# Editing a nanobody against a response regulator receiver domain

The target is a response regulator receiver domain protein from Sporocytophaga.

Target sequence: MDQIFVIDDDSISNFLVEKLLVKLNFCKEVKIFTNGLEAYRHLLVSEKLPSLIFLDIDMPVMDGYEFINQLKKSGLDKKIPVLVFTNFNREEEKLRLLGDFKVVQKPLTLEKMQMLFPATAF

Starting nanobody, numbered sequentially along the chain: EVQLVESGGGTVQPGGSLRLSCEVSGTFAGIKGMGWDRQAPGKQRELVATIRSNGITIYADSVKGRFAISRDKDKNTVYLEMNNLKPEDTAVYYCDVFYQPPGSTRKVVSWGQGTQVTVSS

Predicted structure:
């Protein structure tokens, strides 16, 4: 993959995800955003779209639900795969009402990456 | 490019202790973190511990309270103190460094050849 967005306000989670993605050589670039608004504004002005978004739900300013809603309004949800990547909670059914998004429990691991991308050699 | 040299592995009884060391040498624009992974027989490689450049430490749940990671910034050496070792800690332990090469916008992770830790009764 070329570019991946990681959208999460937790600096420890962001560090671990970036380190794993780099270790696996999964993408050329990881861009980290600490809230949905930062990420969405970048999408509006960028000529290049990310190949994949890892999205946390519980964030300040613009949470993951609001971010997903903005993607759907702009049609970007059909161009960019989104993986919801969060601590386990009871909101999984709410996310399905917004669309068919995979939800993955933190932390991201090699085992989870193999489950998510079975055609990729790690 | 960097080189990593691991040491300190061996065989111990359950409840025993070991101290792993890893020296990192070579050229880099900046280190983001250093750490230890392990791979047990028949299992995937997993994070054990990492220490960020700002000193924040991160541990796998399975080793919290038993393992301690530390770093000597002057030597670019990372240590893993392993206490109260259990048979499930048996694995090859790999040192890694997460860094930015000079003149590159890309970050990389490099790792060593590994050192065997065996915990058996």
């Amino acid at each position: 993959m070329d570019q991946i967005f990681v959208i999460d306000d937790d600096s420890i989670s962001n560090f671990l995800v970036e380190k794993l993605l780099v270790k696996l050589n999964f993408c050329k670039e990881v861009k980290i955003f600490t809230n949905g608004l930062e990420a969405y504004r970048h999408l509006l002005v960028s000529e290049k779209l990310p190949s994949l978004i890892f999205l946390d739900i519980d964030m300040p300013v613009m949470d993951g639900y609001e971010f997903i809603n903005q993607l759907k309004k702009s049609g970007l949800d059909k161009k960019i795969p989104v993986l919801v990547f969060t601590n386990f909670n009871r909101e999984e059914e709410k996310l399905r009402l917004l669309g068919d998004f995979k939800v993955v429990q933190k932390p991201l691991t090699l085992e989870k990456m193999q489950m998510l991308f079975p055609a990729t050699a790690f | 490019e960097v080189q990593l040299v691991e040491s300190g592995g061996g065989t111990v009884q359950p409840g025993g202790s070991l101290r792993l060391s890893c020296e990192v040498s070579g050229t880099f624009a900046g280190i983001k973190g250093m750490g230890w992974d392990r791979q047990a027989p028949g299992k995937q490689r997993e994070l054990v511990a990492t220490i960020r450049s700002n000193g924040i430490t991160i541990y796998a749940d399975s080793v919290k309270g038993r393992f301690a990671i530390s770093r000597d910034k002057d030597k670019n050496t990372v240590y893993l103190e392993m206490n109260n070792l259990k048979p499930e800690d048996t694995a090859v332990y790999y040192c890694d460094v997460f860094y930015q090469p000079p003149g590159s916008t890309r970050k990389v992770v490099s790792w060593g050849q590994g050192t065997q830790v065996t915990v058996s009764s």

Every structure here, and every gain or loss in binding, is a computed estimate rather than a measurement.

1. The first candidate carries G35Q/V109Y and is predicted to bind far less well than the starting design, which remains the running best. In CDR1, G35 just grazes the target's K19, while V109 in CDR3 rests against the target's K23. The edited binder has no reliable pose. Both replacements are larger, so crowding near these lysines is a plausible cause.

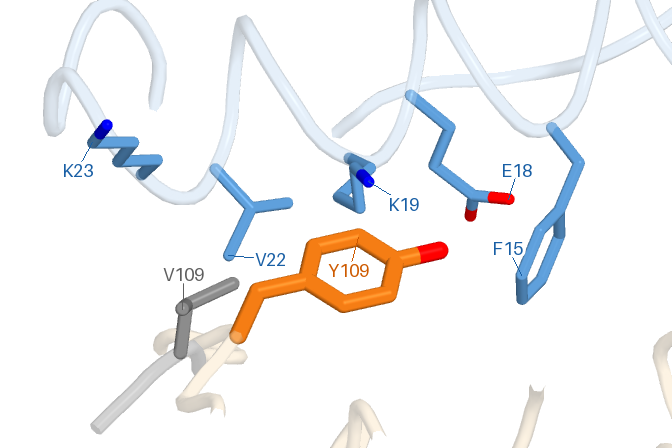
Close-up of V109Y near target F15, E18, K19, V22 and K23, with the old side chain gray, the new one orange and target residues blue. Dashes in these pictures mark polar contacts in a single prediction; the description keeps to bonds found in a majority of the models.

2. In silico, K32D/V108A should raise affinity, and both edits are carried forward. Position 32 in CDR1 only brushes target F15, before and after, as position 108 in CDR3 does target V22. Elsewhere, the binder's Q44 loses its packing against target L110, and its T50 loses a hydrogen bond to target K19. These contacts do not explain the gain, although a less positive binder may suit a lysine-rich surface.

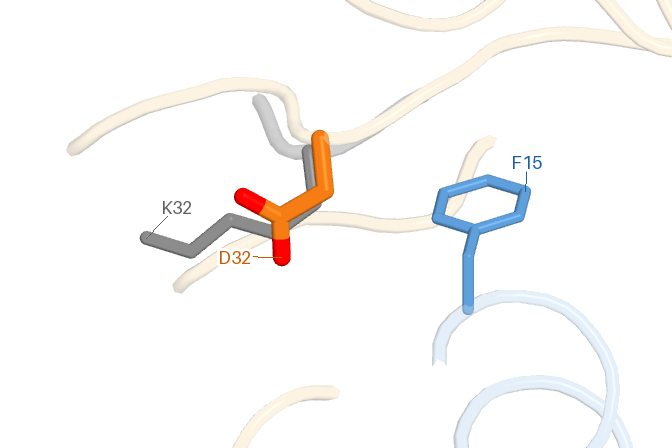
Close-up of K32D with target F15.

3. With R52H/D96Q, predicted binding suffers badly, and the running best stands. R52 in CDR2 lies against target F15, and D96 in CDR3 forms salt bridges with target K19 and K23. Histidine has less reach than arginine, and glutamine has no charge to offer the lysines. Either change could explain why no dependable pose emerges.

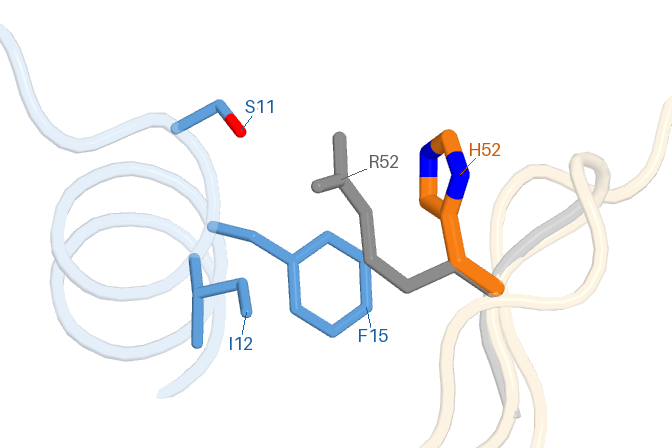
Close-up of R52H, overlaid on the earlier pose, with target S11, I12 and F15.

4. This candidate carries T50W/F98G and is expected to fall far short of the running best. T50 in CDR2 sits at the edge of contact with target F15, L16 and K19, while F98 in CDR3 covers the helical patch of target F15, E18, K19 and V22. The model finds no convincing complex. Glycine removes the ring that fills this patch, and tryptophan may be too bulky for position 50.

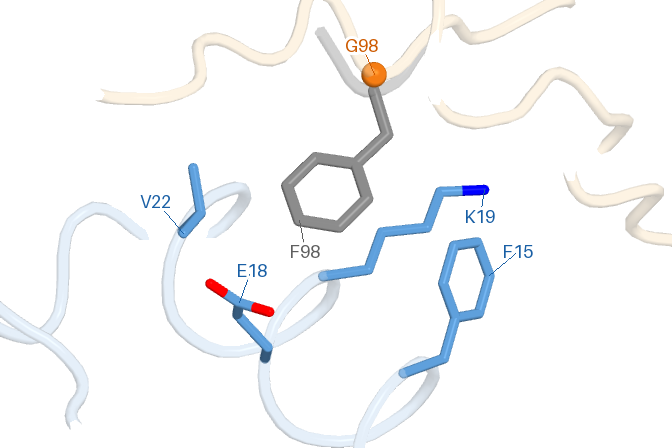
Close-up of F98G, overlaid on the earlier pose, with target F15, E18, K19 and V22.

5. In silico, D96E/F98Y/R106Y should lower affinity sharply, so the edits are dropped. Glutamate lengthens the acid that pairs with target K19 and K23, and tyrosine adds a hydroxyl to the closely packed ring at 98. R106 in CDR3 had rested on the target's loop residue K28 and hydrogen-bonded to its backbone. Although two of the edits are conservative, the pose becomes uncertain, and no single cause can be assigned.

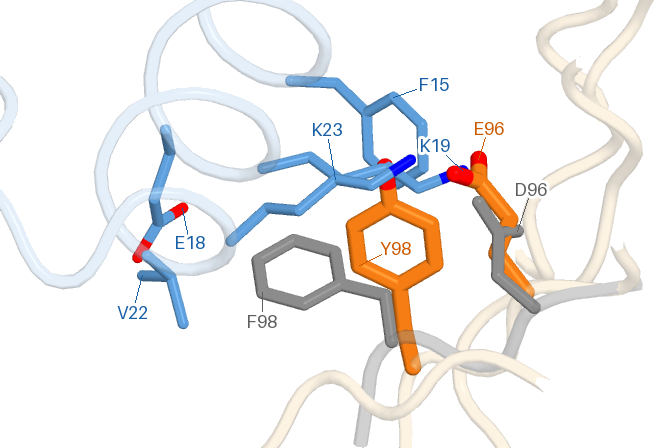
Close-up of F98Y/D96E, overlaid on the earlier pose, with target F15, E18, K19, V22 and K23.

6. As for T50P/R106Y, modelled binding drops steeply, and the running best is kept. No trustworthy pose survives. Proline lacks a backbone NH and could distort the strand that holds position 50 near target F15, L16 and K19. Tyrosine again replaces the flexible arginine beside target K28, but it is never tried alone, so its share is unknown.

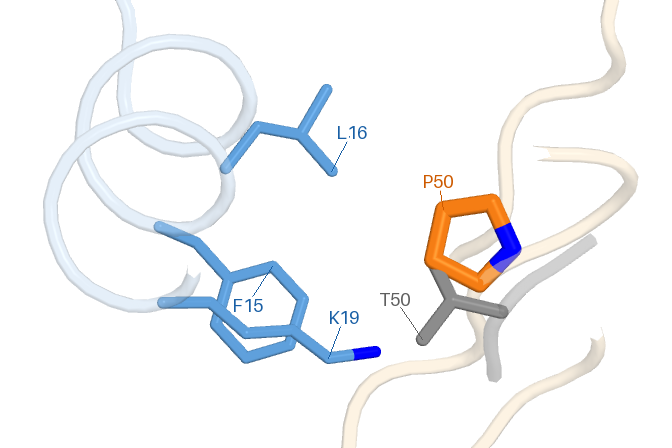
Close-up of T50P with target F15, L16 and K19.

7. Here the binder carries G33A/F98N/V109P and is predicted to trail the running best by a wide margin. G33 in CDR1 skims target F15, and V109 now lies against both V22 and K23 of the target. The candidate cannot be placed with confidence. A small, polar asparagine is probably a poor substitute for F98 on the target helix, and proline may bend CDR3 away.

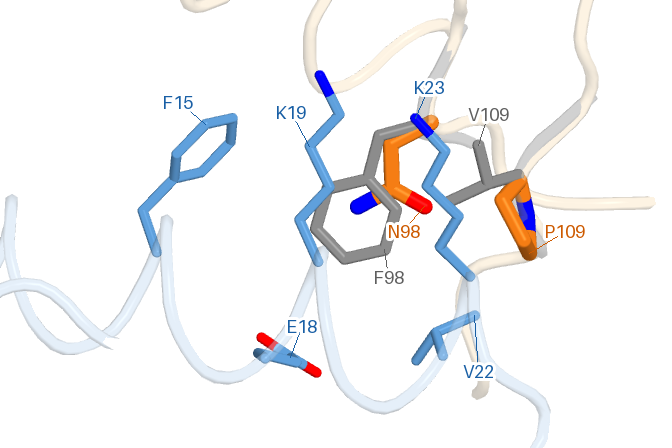
Close-up of F98N/V109P, overlaid on the earlier pose, with target F15, E18, K19, V22 and K23.

8. By calculation, D32Q/R52P/D96T should weaken affinity greatly, leaving the running best in place. D32 has little contact with target F15, but R52 leans on that ring, and D96 pairs with target K19 and K23. No settled pose results. As in candidate 3, the arginine and the charge at 96 go together, so their roles cannot be separated.

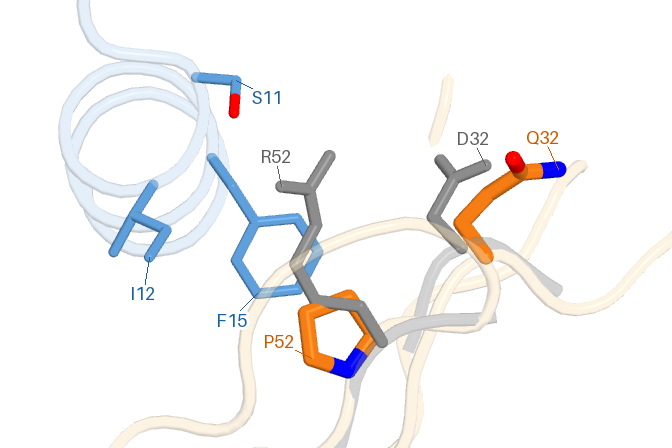
Close-up of R52P/D32Q, overlaid on the earlier pose, with target S11, I12 and F15.

9. With D32W/G33L, predicted binding deteriorates severely, and neither edit is kept. Both original CDR1 residues only graze target F15. Large hydrophobic side chains might in principle pack against that ring, yet the complex is no longer well defined. There may be too little room, or the loop may need glycine's flexibility.

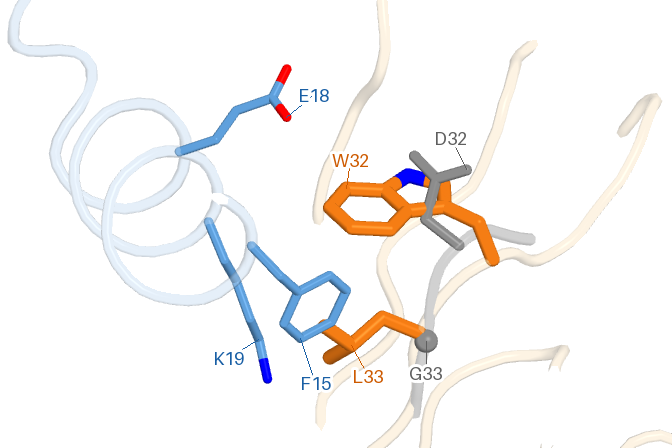
Close-up of D32W/G33L, overlaid on the earlier pose, with target F15, E18 and K19.

10. This candidate carries G33V/R52N/K107Y and is expected to bind much more weakly than the running best. G33 and R52 both sit by target F15, while K107 in CDR3 lies along target E18 and forms a salt bridge with it. The model gives no credible pose. Tyrosine cannot keep that charge pair, asparagine is shorter than arginine, and valine restricts the backbone, so each may contribute.

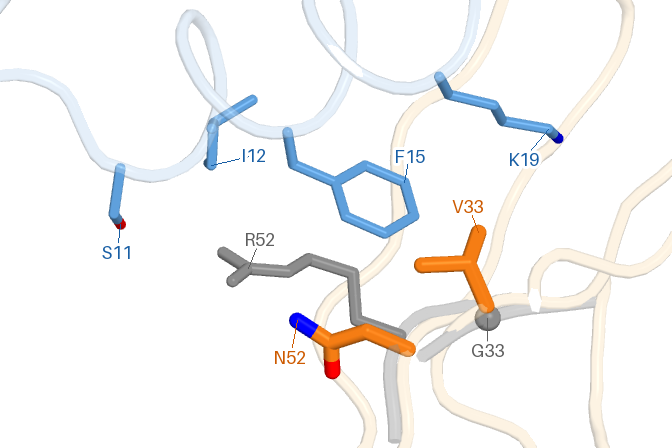
Close-up of R52N/G33V, overlaid on the earlier pose, with target S11, I12, F15 and K19.

11. In silico, G30S/T50D/T57P should raise affinity, and this candidate becomes the running best. Position 30 in CDR1 and position 57 in CDR2 make no lasting target contact, before or after. Where T50 was only marginally in contact, D50 fits against target F15 and K19 and forms a salt bridge with the lysine. The binder's R45 also loses its like-charge approach to target K23, while its I56 loosens from target I12. The new charge pair is an appealing explanation, but the edits are not tested separately.

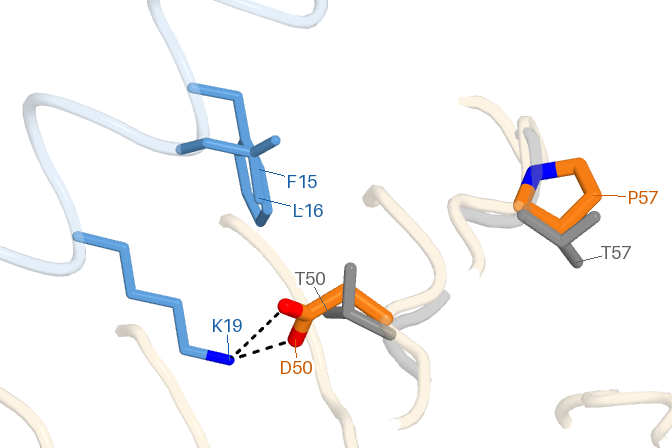
Close-up of T50D/T57P with target F15, L16 and K19.

12. For D50T/K107P, computed binding falls dramatically, and the running best stays. Threonine gives up the salt bridge to target K19, proline gives up the one to target E18, and no reliable pose remains. Earlier designs held their pose with T50, which casts suspicion on K107P or on the combined loss.

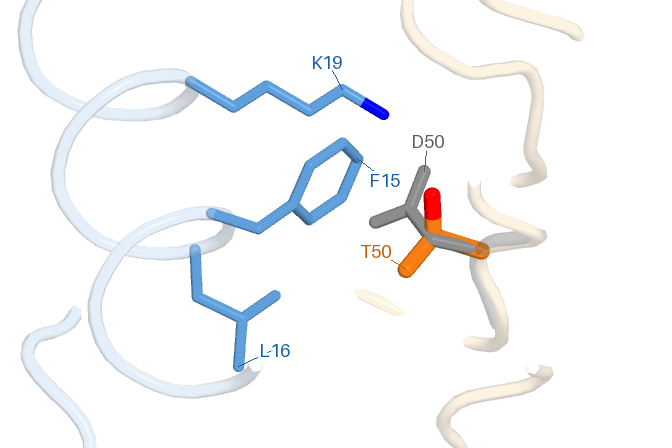
Close-up of D50T, overlaid on the earlier pose, with target F15, L16 and K19.

13. Here the binder carries D50N/D96E/R106S and is predicted to underperform the running best, so it is set aside. N50 still meets target F15 but loses both packing and salt bridge with target K19. E96 keeps the salt bridges to target K19 and K23 and adds packing against K23. S106 retains the hydrogen bond to the backbone of target K28 but no longer packs against it. The losses at 50 and 106 may explain the decline, and D96E evidently need not destroy the pose.

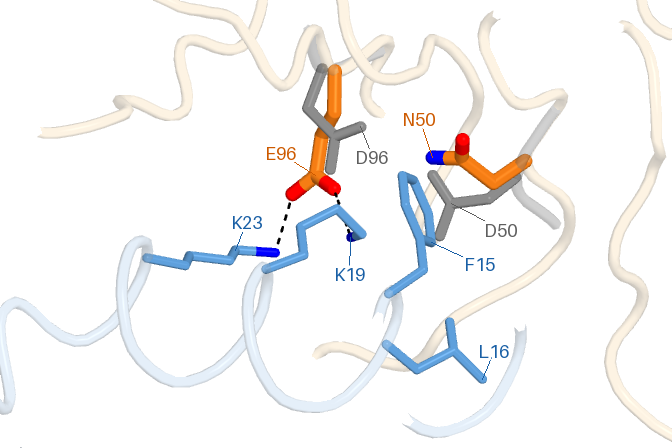
Close-up of D50N/D96E with target F15, L16, K19 and K23.

14. In silico, D50L/F98E should reduce affinity drastically, and the edits are discarded. Leucine cannot replace D50's charge pair with target K19. Glutamate at 98 brings a charge to the patch where phenylalanine covered target F15 and V22, and may repel target E18. The pose is unresolved, which suggests that an acid near K19 helps only in a suitable position.

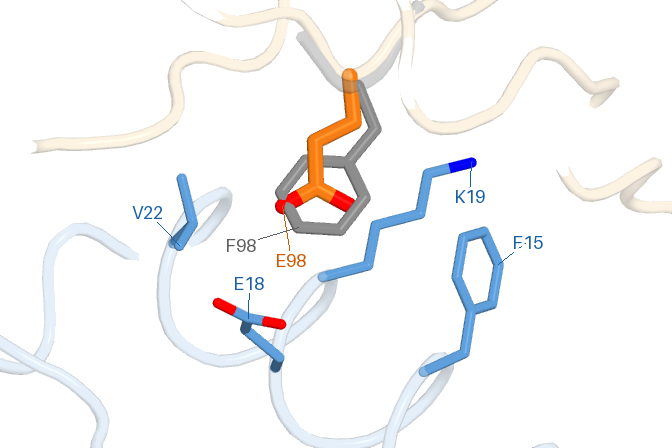
Close-up of F98E, overlaid on the earlier pose, with target F15, E18, K19 and V22.

15. With I56L/V109K, modelled binding suffers heavily, and the running best is unchanged. I56 in CDR2 now hardly reaches target I12, whereas V109 nestles against target V22 and K23. No convincing complex forms. The lysine is the likelier cause, since it puts a positive charge beside target K23 in place of a compact hydrophobic group.

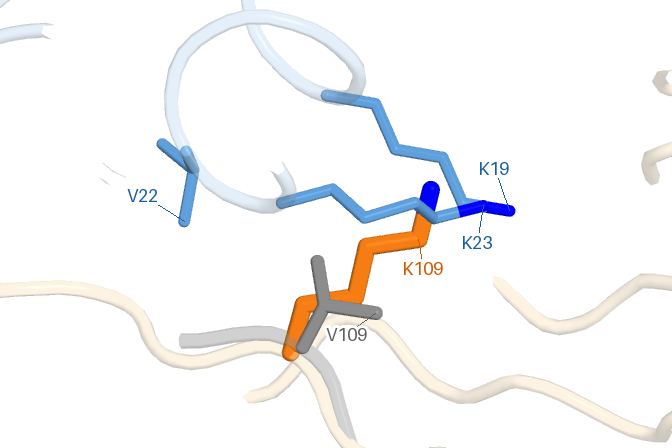
Close-up of V109K, overlaid on the earlier pose, with target K19, V22 and K23.

16. This candidate carries G35S/F98W/V109P and is expected to lag far behind the running best. Serine adds a side chain where G35 skirts target K19, tryptophan enlarges the ring lying across target F15, E18, K19 and V22, and proline replaces the valine beside target K23. The binder has no dependable placement. Aromatic character at 98 is apparently not enough in this combination.

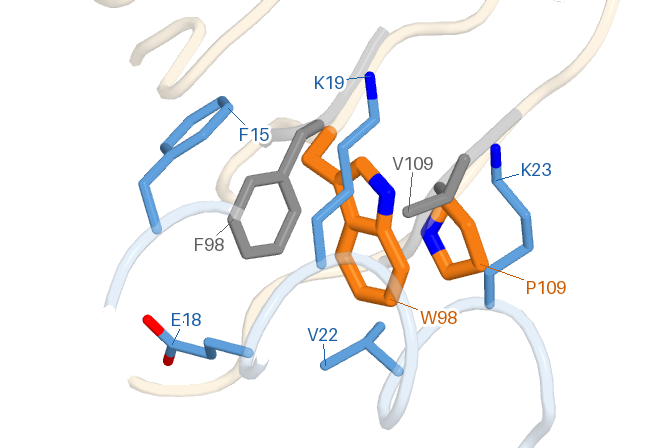
Close-up of F98W/V109P, overlaid on the earlier pose, with target F15, E18, K19, V22 and K23.

17. In silico, N54D/P101V should increase affinity, and both edits are kept. Neither position 54 in CDR2 nor position 101 in CDR3 contacts the target consistently, before or after. However, the binder's K107 gains packing against target V22, and its V109 trades target V22 for K19. Removing proline may let CDR3 settle differently, but the edited residues' own contacts offer no explanation.

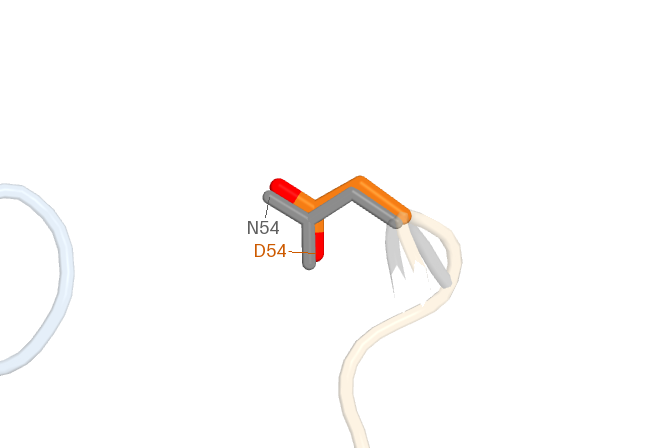
Close-up of N54D, with no target residue near enough to be drawn.

The overall best is candidate 17, which carries G30S/K32D/T50D/N54D/T57P/P101V/V108A. It is predicted to bind far better than the starting design, with a confidently modelled interface.

Final sequence: EVQLVESGGGTVQPGGSLRLSCEVSGTFASIDGMGWDRQAPGKQRELVADIRSDGIPIYADSVKGRFAISRDKDKNTVYLEMNNLKPEDTAVYYCDVFYQVPGSTRKAVSWGQGTQVTVSS

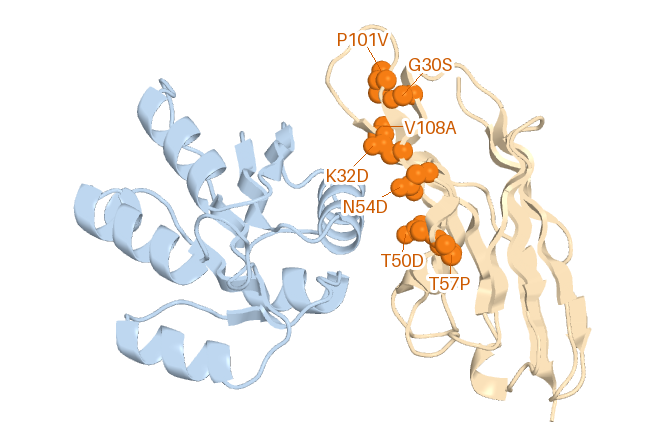
The whole final complex, with the target pale blue, the binder pale orange and side chains that differ from the start as orange spheres.

The predictions favor a binder that covers the target helix bearing F15, K19 and K23 and complements its charges. Acidic side chains suit the lysines: the binder's D50 pairs with K19, framework D37 with K23, and D96 with both. The binder's K107 supplies the opposite charge for target E18, though D32 sits near that same acid, a possible source of repulsion.

For packing, the predictions favor phenylalanine at binder position 98, across target F15, E18, K19 and V22. Valine at 109 fits against the target's lysines, and isoleucine at 58 against target I12, F15 and L16. Around this core, the binder's R52 lies on target F15 and hydrogen-bonds to S11, its R106 rests on target K28, and its Q44 packs against target L110 and hydrogen-bonds to Q114.

The predictions disfavor replacing F98 or V109, neutralizing D50 or D96, removing R52 or K107, and enlarging G33 or G35. Those edits always came in combinations, so each warning is an inference. The gains came from editing positions with little or no target contact while leaving the established packing residues and salt-bridge partners in place.